Client: My target is a DUF2867 domain-containing protein from Gammaproteobacteria, and I have a nanobody as a starting design. The target's sequence is: MAFFRHISIYPIDNKVDRLSTYVQGTHFRDALSAKISLPDMTPAELQHAIFAYMPQWVTKLMWLRNRIVQLLGVELQGEGMAPKNSELAVGDSAGFLVVKEKYCDEIISFAEDKHMTFYLSVAKRQQLVVISTLVNQKTLFGKLYVAAIRPFHYVVARAVISSAVKGKRI
The nanobody's starting sequence is: DVQLQASGGGSVQAGGSLRLSCVASQNVSSFDAVGWYRQVPGSQRERVALITSEVIFYAGSVEGRFTISRDNAKNSIYLQMNNLKPEDSAVYYCRAYSDGDYWGQGTQVTVSS

Predicted complex (target, then binder):
């Protein structure tokens, strides 16, 4: 759609894709790329710029999703996927995620509960940011949940990244 | 051509404060990003702070101590530096980025212990 023309599907290459080592059983994954227009951006800064400034309607949907998930007994450790600042180290929180790995060109964050393990990768590839998602689905509930939210993920992921591109935050 | 004039540097003791200013020859809101960089002799320039229309970035070493701002009416970019440390000593440069990449001449900041 012209609405998301700034966003490309990024091919997953298992030889260079660090998230591939975390795949376990039934899983969902995608990778999306967008052009970086600002100079000297780091993966942590890209993560902050994209996820700390989400469109208000996305923020409201995430709030609603969190309320529904809490009613189903899932414990939340925080909200969002943005670090408090542009500096991240392994073990730091980025919203509900915790930084698992840090590289000069990539940060991988994760969260886990009894139903699923969620990974977010923010990588810099030359002039592109690559946002990758991996969800390992450990239970039937996890599988049903991912199936139900997949259309929303499609729209939300693209909207969040597109907001950052259009706002020249990246 | 865009011109940037940096000022406000000087000498101060550790724990002190300074405010750097950078005046642009055109409207600072017309740039995609404006910011401050610093350089210690023998090292590469490092980004200290960057401000866009929506986002502000700080280097981890200055987070919580430095504040970048801009005044569109005065075509100026500021860096308020508080709780200064000897390792903050450097030449500070302002930068404006859009379809072009523009730098100021630099202003020396010296922090003694």
């Amino acid at each position: 759609m012209a609405f998301f023309r700034h966003i490309s599907i990024y091919p997953i290459d298992n030889k260079v894709d660090r998230l591939s080592t975390y795949v376990q059983g039934t899983h969902f994954r995608d990778a999306l790329s967008a052009k970086i227009s600002l100079p000297d951006m780091t993966p942590a800064e890209l993560q902050h710029a994209i996820f700390a400034y989400m469109p208000q309607w996305v923020t409201k949907l995430m709030w609603l999703r969190n309320r529904i998930v809490q009613l189903l007994g899932v414990e939340l450790q925080g909200e969002g996927m943005a670090p408090k600042n542009s500096e991240l180290a392994v073990g730091d929180s980025a919203g509900f995620l915790v930084v698992k790995e840090k590289y000069c060109d990539e940060i991988i964050s994760f969260a886990e509960d009894k139903h699923m393990t969620f990974y977010l990768s923010v990588a810099k590839r030359q002039q592109l940011v690559v946002i990758s998602t991996l969800v390992n689905q450990k239970t039937l509930f996890g599988k049903l949940y991912v199936a139900a939210i997949r259309p929303f993920h499609y729209v939300v992921a693209r909207a969040v990244i597109s907001s950052a591109v259009k706002g020249k935050r990246i | 051509d865009v011109q940037l004039q940096a000022s406000g540097g000087g000498s101060v003791q550790a724990g002190g404060s300074l405010r750097l200013s950078c005046v642009a020859s055109q409207n600072v809101s017309s740039f995609d990003a404006v910011g401050w960089y610093r350089q210690v002799p023998g090292s590469q320039r490092e980004r200290v702070a960057l401000i866009t229309s929506e986002v502000i970035f700080y280097a981890g070493s200055v987070e919580g101590r430095f504040t970048i701002s801009r005044d569109n009416a005065k075509n100026s970019i500021y860096l308020q530096m508080n709780n200064l440390k000897p390792e903050d000593s450097a030449v500070y440069y302002c930068r404006a980025y859009s379809d072009g990449d523009y730098w100021g001449q630099g202003t020396q900041v010296t922090v003694s212990s």
How does it sit, and how far can I trust the picture?

Consultant: Both the complexes and the verdicts on binding here come from computer models, not from measurements. Residues are counted sequentially along each chain, not by an antibody scheme.

In the model, the nanobody covers a target loop from Ser37 to Met41, the neighbouring helix around Glu45 and Ala49, and the basic pair Lys168 and Arg169. Its second CDR does much of the work. Glu54 forms a salt bridge with the target's Arg169, Val55 rests on Tyr53 and Arg169, and Phe57 lies against Met41, Glu45 and Ala49. The backbone of Tyr58 hydrogen-bonds to Ser86. Around that core, Asp32 in CDR1 pairs with the target's Lys168, framework Arg47 pairs with Glu45, and Arg95 in CDR3 pairs with Asp40. Tyr97, also in CDR3, touches Pro39.

Client: The first step is E54L, in CDR2. What happens when that acid becomes a greasy side chain?

Consultant: It is predicted to bind worse, so the starting design remains the incumbent. Glu54 pairs its negative charge with the target's positive Arg169. Leucine has no charge to offer, which probably matters here. The model of the variant is too uncertain to show where Leu54 goes.

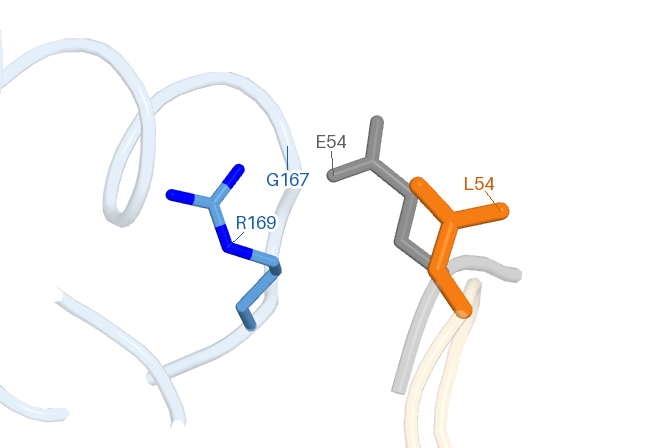
Close-up of E54L, with the old side chain in gray, the new one in orange, and the target's Gly167 and Arg169 in blue. Only one of the repeated predictions is pictured each time, with dashes for its possible hydrogen bonds; the text follows the consensus of the predictions, so the two can differ.

Client: Next come two substitutions together in CDR2, V55T and F57P. Do they suit the surface beneath them?

Consultant: The pair comes out behind in the prediction, and the starting design stays. Val55 touches the target's Tyr53 and Arg169, while Phe57 covers Met41, Glu45 and Ala49. Proline is much smaller than phenylalanine and has no aromatic ring, so lost coverage is a likely factor. The two changes are not separated, though, and the variant has no dependable pose to inspect.

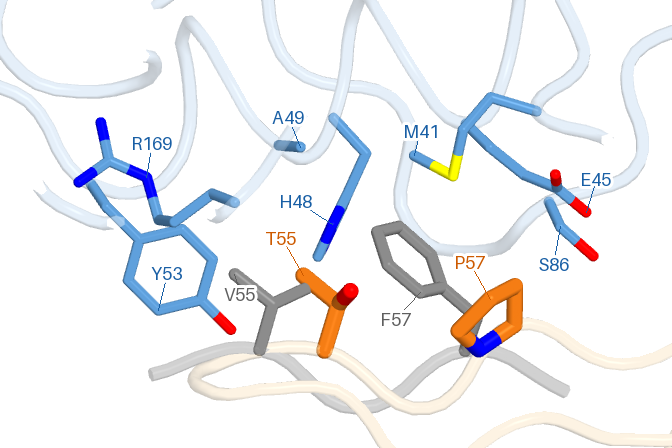
Close-up of F57P and V55T, with the target's Met41, Glu45, His48, Ala49, Tyr53, Ser86 and Arg169.

Client: T52I is also in CDR2. What does Thr52 do beforehand, and does isoleucine do more?

Consultant: This substitution is predicted to improve binding by a wide margin, and it becomes the incumbent. Thr52 makes only marginal contact with the target's Leu38 and Lys168. Ile52 settles against Met41 and Arg169, and a larger, more hydrophobic side chain plausibly suits that spot. Nearby, Arg47 gains a salt bridge with Asp40, Leu50 now meets Leu38, and Ser53 reaches Arg169. Arg95 gives up its contact with Pro39.

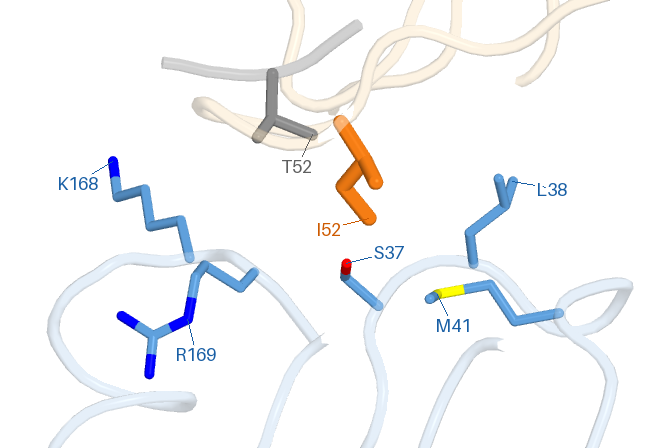
Close-up of T52I, with the target's Ser37, Leu38, Met41, Lys168 and Arg169.

Client: With Ile52 in place, the next step is I52V. Is the slightly smaller side chain enough?

Consultant: It is computed to be unfavorable, so Ile52 stays. Valine keeps contact with the target's Arg169 and touches Leu38, but no longer reaches Met41. Being one carbon shorter may explain the loss.

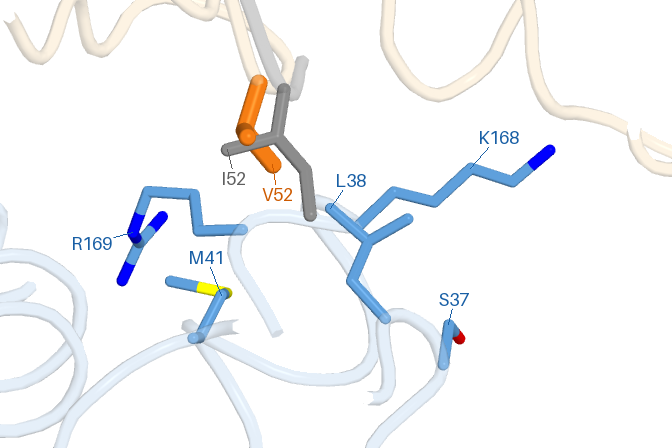
Close-up of I52V, with the target's Ser37, Leu38, Met41, Lys168 and Arg169.

Client: Now two arginines arrive at once: Y58R in CDR2 and Y97R in CDR3. What are the tyrosines doing, and can arginine replace them?

Consultant: The double change is predicted to bind far worse, and the incumbent is kept. Tyr58 hydrogen-bonds to the target's Ser86 through its backbone. In the incumbent, the side chain of Tyr97 hydrogen-bonds to the backbone of Ser37 and also touches Leu38. The variant yields no trustworthy pose, so the contacts cannot say which arginine is at fault.

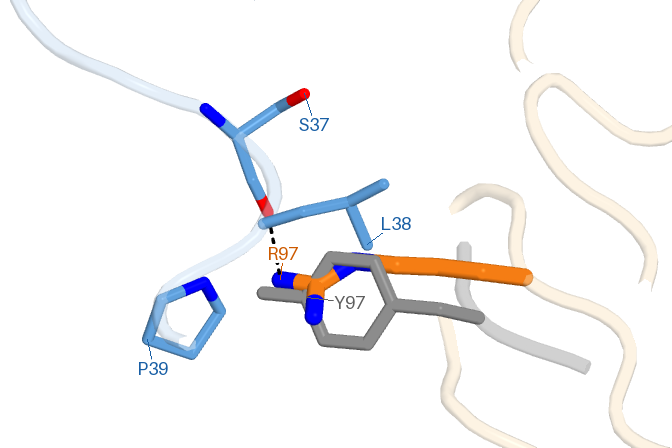
Close-up of Y97R, with the target's Ser37, Leu38 and Pro39.

Client: L50V in CDR2 is then paired with Y97P in CDR3. Does the interface tolerate two smaller residues?

Consultant: Together they are expected to hurt badly, and neither is carried forward. Leu50 and Tyr97 both lie against the target's Leu38, and Tyr97 also hydrogen-bonds to the backbone of Ser37. Proline's side chain cannot form that hydrogen bond, which is one likely cost. How much valine adds is unknown, as the pair is tried only together and its modelled placement is unreliable.

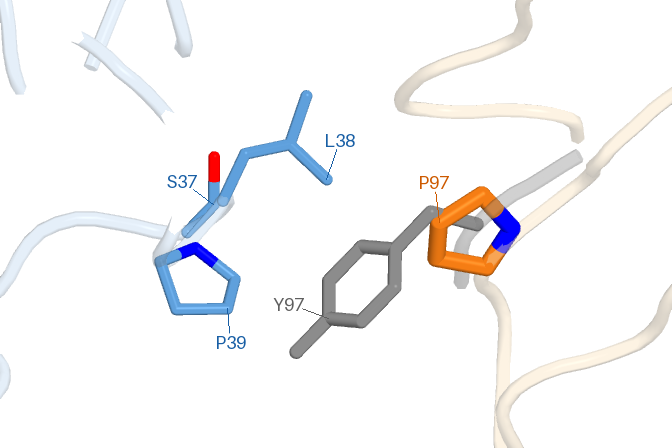
Close-up of Y97P, with the target's Ser37, Leu38 and Pro39.

Client: Y97R returns, this time alongside A59L in CDR2. Does the new partner change the picture?

Consultant: Yes, this pair is predicted to bind better, and both substitutions join the incumbent. Arg97 keeps the hydrogen bond to the backbone of the target's Ser37 and the contact with Leu38, though it gives up touching Ser37's side of the packing. Residue 59 only grazes Glu87, before and after. The salt bridge from Glu54 to Arg169 disappears, so the gain does not depend on it. The contacts do not clearly explain the improvement, and neither substitution can claim it alone.

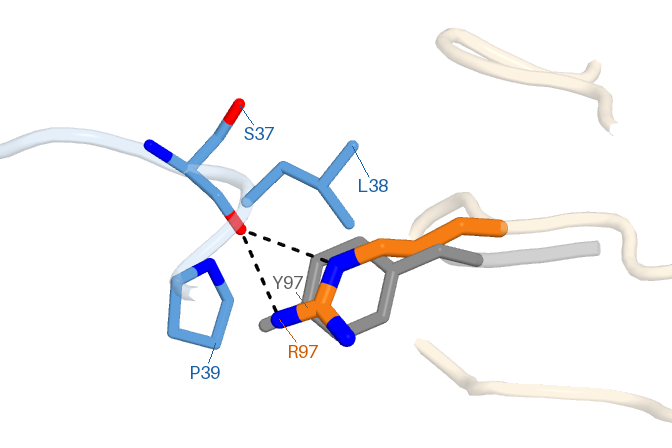
Close-up of Y97R, with the target's Ser37, Leu38 and Pro39.

Client: The following step, R97M, swaps that arginine for an uncharged side chain of similar length. Is length all that matters?

Consultant: Apparently not: the substitution is predicted to impair binding severely, and Arg97 stays. Met97 still rests on the target's Leu38 but loses the hydrogen bond to Ser37's backbone, since its side chain is poorly suited to making one. Glu54 regains its salt bridge with Arg169, yet that does not rescue the prediction.

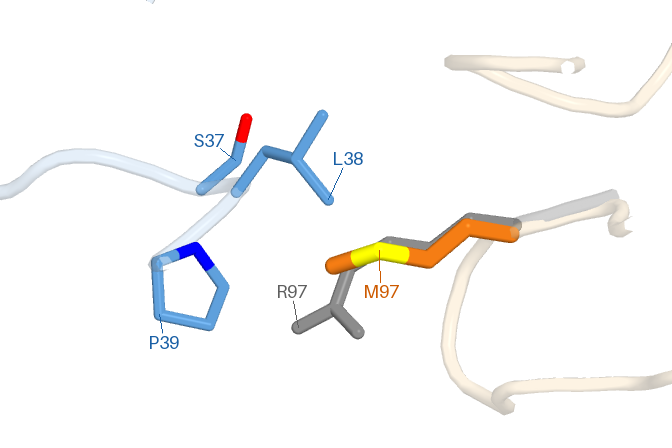
Close-up of R97M, with the target's Ser37, Leu38 and Pro39.

Client: What about F57D with Y58W, side by side in CDR2?

Consultant: This pair falls far behind in the prediction, leaving the incumbent unchanged. Phe57 now covers the target's Met41, Glu45, His48 and Ser86. Aspartate replaces that aromatic surface with a negative charge close to Glu45, also negative, which is a plausible source of trouble. The effect of Trp58 is not isolated, and the variant's own pose is too doubtful to read.

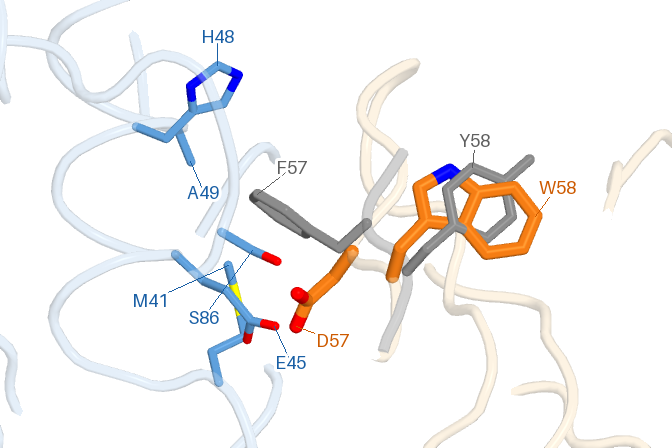
Close-up of F57D and Y58W, with the variant laid onto the earlier design's pose, and the target's Met41, Glu45, His48, Ala49 and Ser86.

Client: A gentler change at that position, F57L, comes with D32Y in CDR1. Does keeping residue 57 hydrophobic help?

Consultant: Not in this combination, which is computed to be strongly unfavorable; the incumbent holds. Leu57 keeps only Glu45 of the four target residues Phe57 touches. Tyr32 gains a hydrogen bond to the backbone of Ser37 but gives up Asp32's salt bridge with Lys168. The return of the salt bridge between Glu54 and Arg169 does not offset the rest. Lost aromatic coverage and lost charge pairing are both candidates, and the step cannot weigh them.

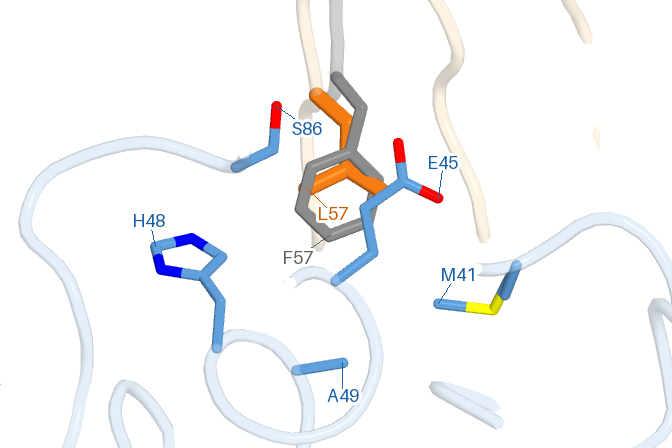
Close-up of F57L, with the target's Met41, Glu45, His48, Ala49 and Ser86.

Client: Ser53 in CDR2 sits by the target's Lys168 and Arg169. Does S53D exploit those positive charges?

Consultant: It is predicted to bind far worse, despite the apparent charge match, so Ser53 remains. Serine's side chain hydrogen-bonds to the backbone of the target's Gly167 and lies against both basic residues. The aspartate variant has no reliable pose, and the contacts do not explain why it fails.

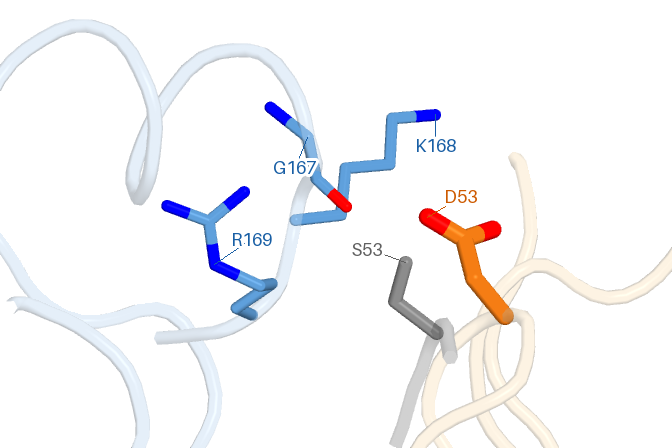
Close-up of S53D, with the target's Gly167, Lys168 and Arg169.

Client: Back to position 52 with I52Y. If more bulk helps there, does an aromatic ring help further?

Consultant: No, it is expected to hurt a great deal, and Ile52 is retained. In the incumbent, Ile52 touches the target's Leu38, Met41 and Arg169. Tyrosine is bulkier and more polar, so it may simply not fit where isoleucine does. The model offers no confident placement to confirm that.

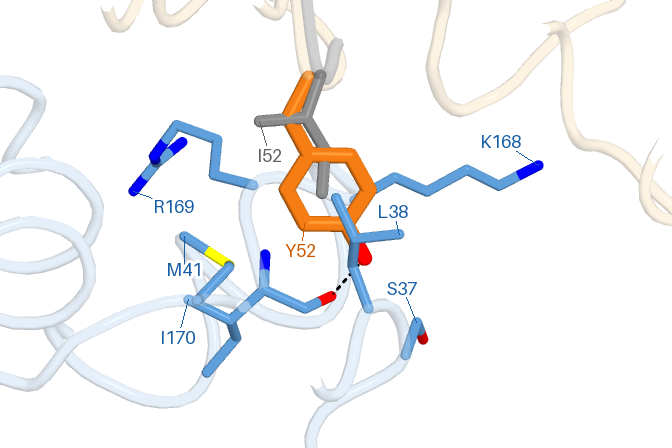
Close-up of I52Y, with the target's Ser37, Leu38, Met41, Lys168, Arg169 and Ile170.

Client: Then two leucines, I52L and F57L, both in CDR2. Isn't leucine a close match for isoleucine?

Consultant: In size, yes, but the pair is predicted to bind far worse and is not adopted. Leu52 keeps the target's Met41 and Arg169 but loses Leu38, while Leu57 again keeps only Glu45. Three more contacts vanish: Arg47's hydrogen bond to the backbone of Asp40, Ser53's contact with Arg169, and the hydrogen bond from Tyr58's backbone to Ser86. The smaller, non-aromatic residue 57 may contribute, but the two leucines are not tested apart.

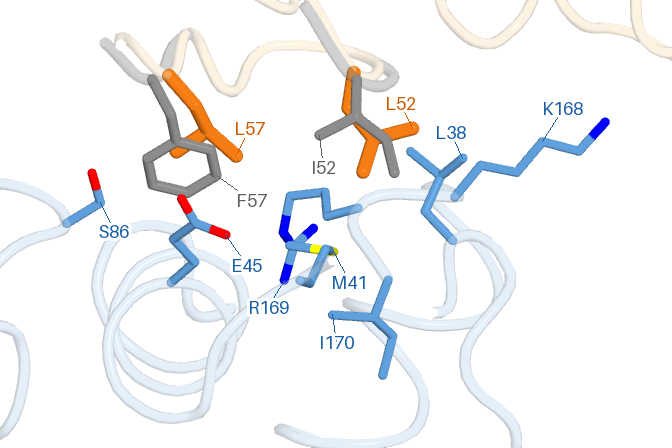
Close-up of I52L and F57L, with the target's Leu38, Met41, Glu45, Ser86, Lys168, Arg169 and Ile170.

Client: I52Y comes up again, now with Y58L. Could a smaller neighbour make room for the tyrosine?

Consultant: The prediction gives no sign of it: the pair comes out far behind, and the incumbent stands. Ile52's three contacts and the backbone hydrogen bond of Tyr58 are again what is at stake. I52Y is also strongly unfavorable by itself, so it may account for much of this, though Leu58's share is unknown. Again, no pose is firm enough to examine.

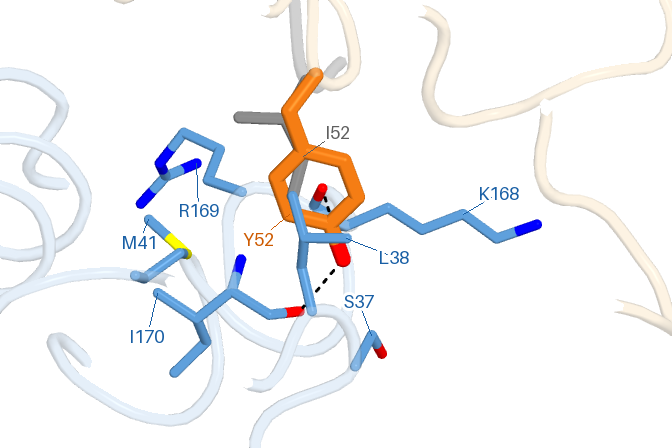
Close-up of I52Y, with the target's Ser37, Leu38, Met41, Lys168, Arg169 and Ile170.

Client: What if Ser53 loses its side chain altogether, through S53G?

Consultant: Binding is predicted to be about the same, so there is no reason to replace the incumbent. Gly53 loses serine's hydrogen bond to Gly167 and its packing on the target's Lys168 and Arg169, but forms a backbone-to-backbone hydrogen bond with Lys168. That new bond may compensate, even though Tyr58's hydrogen bond to Ser86 is also lost.

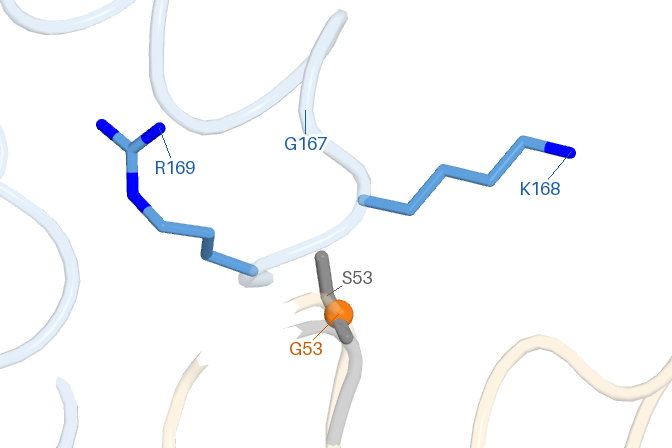
Close-up of S53G, with the target's Gly167, Lys168 and Arg169.

Client: S53N is next, together with R97K in CDR3. Lysine keeps the positive charge, so is that sufficient?

Consultant: The combination is predicted to impair binding heavily, and the incumbent keeps both its residues. Lys97 still touches the target's Leu38 but lacks the hydrogen bond to Ser37's backbone, the same loss seen with Met97. Asn53 bonds to the backbone of Lys168 instead of Gly167 and no longer touches Arg169. Ile52 also loses Met41, and Glu54 loses Tyr53 and Arg169. Losing arginine's hydrogen bond is a reasonable suspect, but asparagine may share the blame.

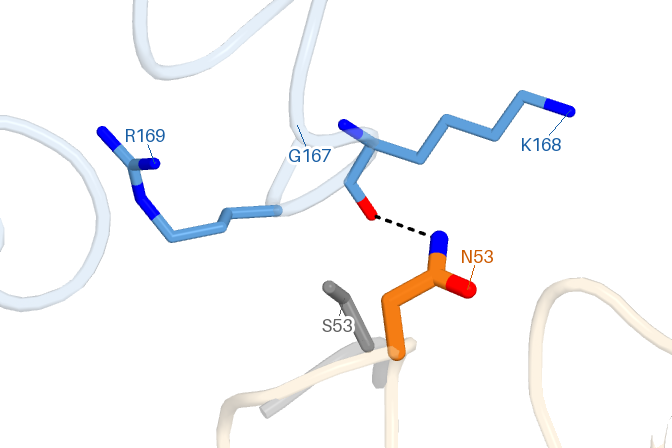
Close-up of S53N, with the target's Gly167, Lys168 and Arg169.

Client: How do Y58M in CDR2 and R95Y in CDR3 fare together?

Consultant: They are computed to be far less favorable than the incumbent, which stays. Arg95 forms a salt bridge with the target's Asp40, and tyrosine has no positive charge to replace it. That is a likely cost, but Met58 changes at the same time, and the variant's pose is not dependable.

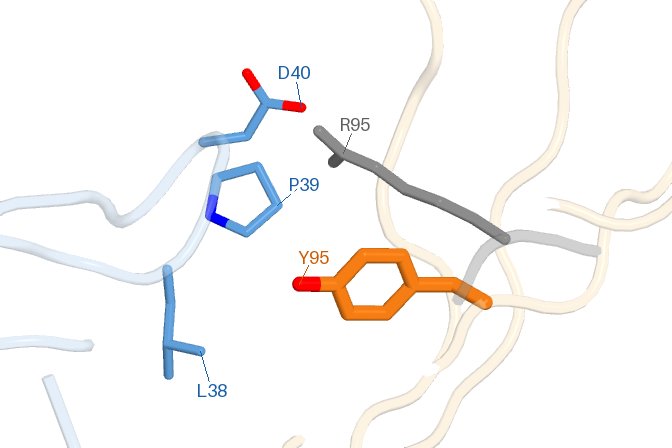
Close-up of R95Y, with the target's Leu38, Pro39 and Asp40.

Client: And D32S in CDR1 with L50E in CDR2?

Consultant: This pair, too, is predicted to bind far worse, and the incumbent is unchanged. Ser32 cannot supply the negative charge that Asp32 pairs with the target's Lys168, and Glu50 puts a charge where leucine meets the hydrophobic Leu38. Either could do damage; the step does not separate them, and no sound pose is available.

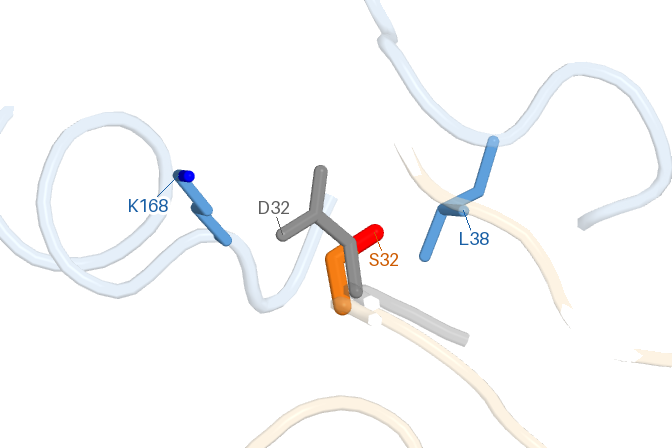
Close-up of D32S, with the target's Leu38 and Lys168.

Client: So which design is the best overall?

Consultant: It is the one carrying T52I, A59L and Y97R, and it is predicted to bind far better than the starting design. Its sequence is: DVQLQASGGGSVQAGGSLRLSCVASQNVSSFDAVGWYRQVPGSQRERVALIISEVIFYLGSVEGRFTISRDNAKNSIYLQMNNLKPEDSAVYYCRARSDGDYWGQGTQVTVSS

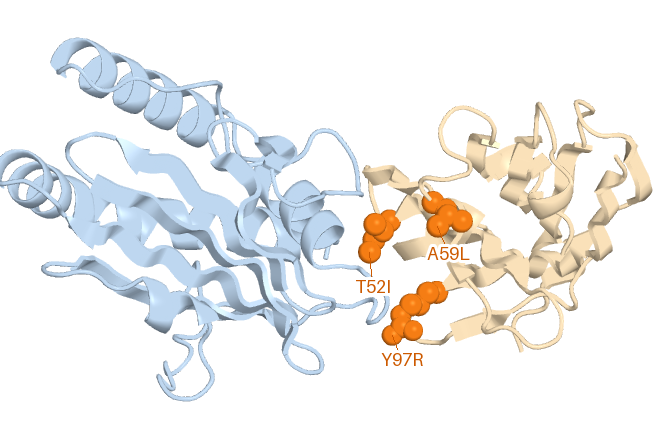
The whole final complex, with the target in pale blue, the binder in pale orange, and the side chains that differ from the start as orange spheres.

Client: What does this target want from a binder, then?

Consultant: The predictions favor a medium-sized, branched hydrophobic residue at position 52, lying against the target's Leu38, Met41 and Arg169. Isoleucine beats threonine, valine and tyrosine there; leucine fails only in company with F57L, so it is less clearly ruled out.

At position 97, they favor a side chain that both touches Leu38 and hydrogen-bonds to Ser37's backbone. Arginine does both, while methionine, and lysine in a paired step, lose the bond. Tyrosine also does both, and arginine's advantage over it is seen only alongside A59L.

Phe57 looks best left as a large aromatic over Met41, Glu45 and His48. Proline, aspartate and leucine all come out behind, though always with a partner. Position 53 accepts serine or glycine about equally, but aspartate is best avoided, so nearby positive charge is no guarantee that an added acid helps.

The charge pairs of Asp32 with Lys168 and Arg95 with Asp40 are worth keeping, as is Leu50 against Leu38, though these rest on paired steps alone. So does the case for Tyr58: all four replacements do far worse, yet its listed contact is through the backbone, so the reason stays open. Glu54 is favored over leucine in the starting design, but its salt bridge with Arg169 is not essential, since the best design lacks it.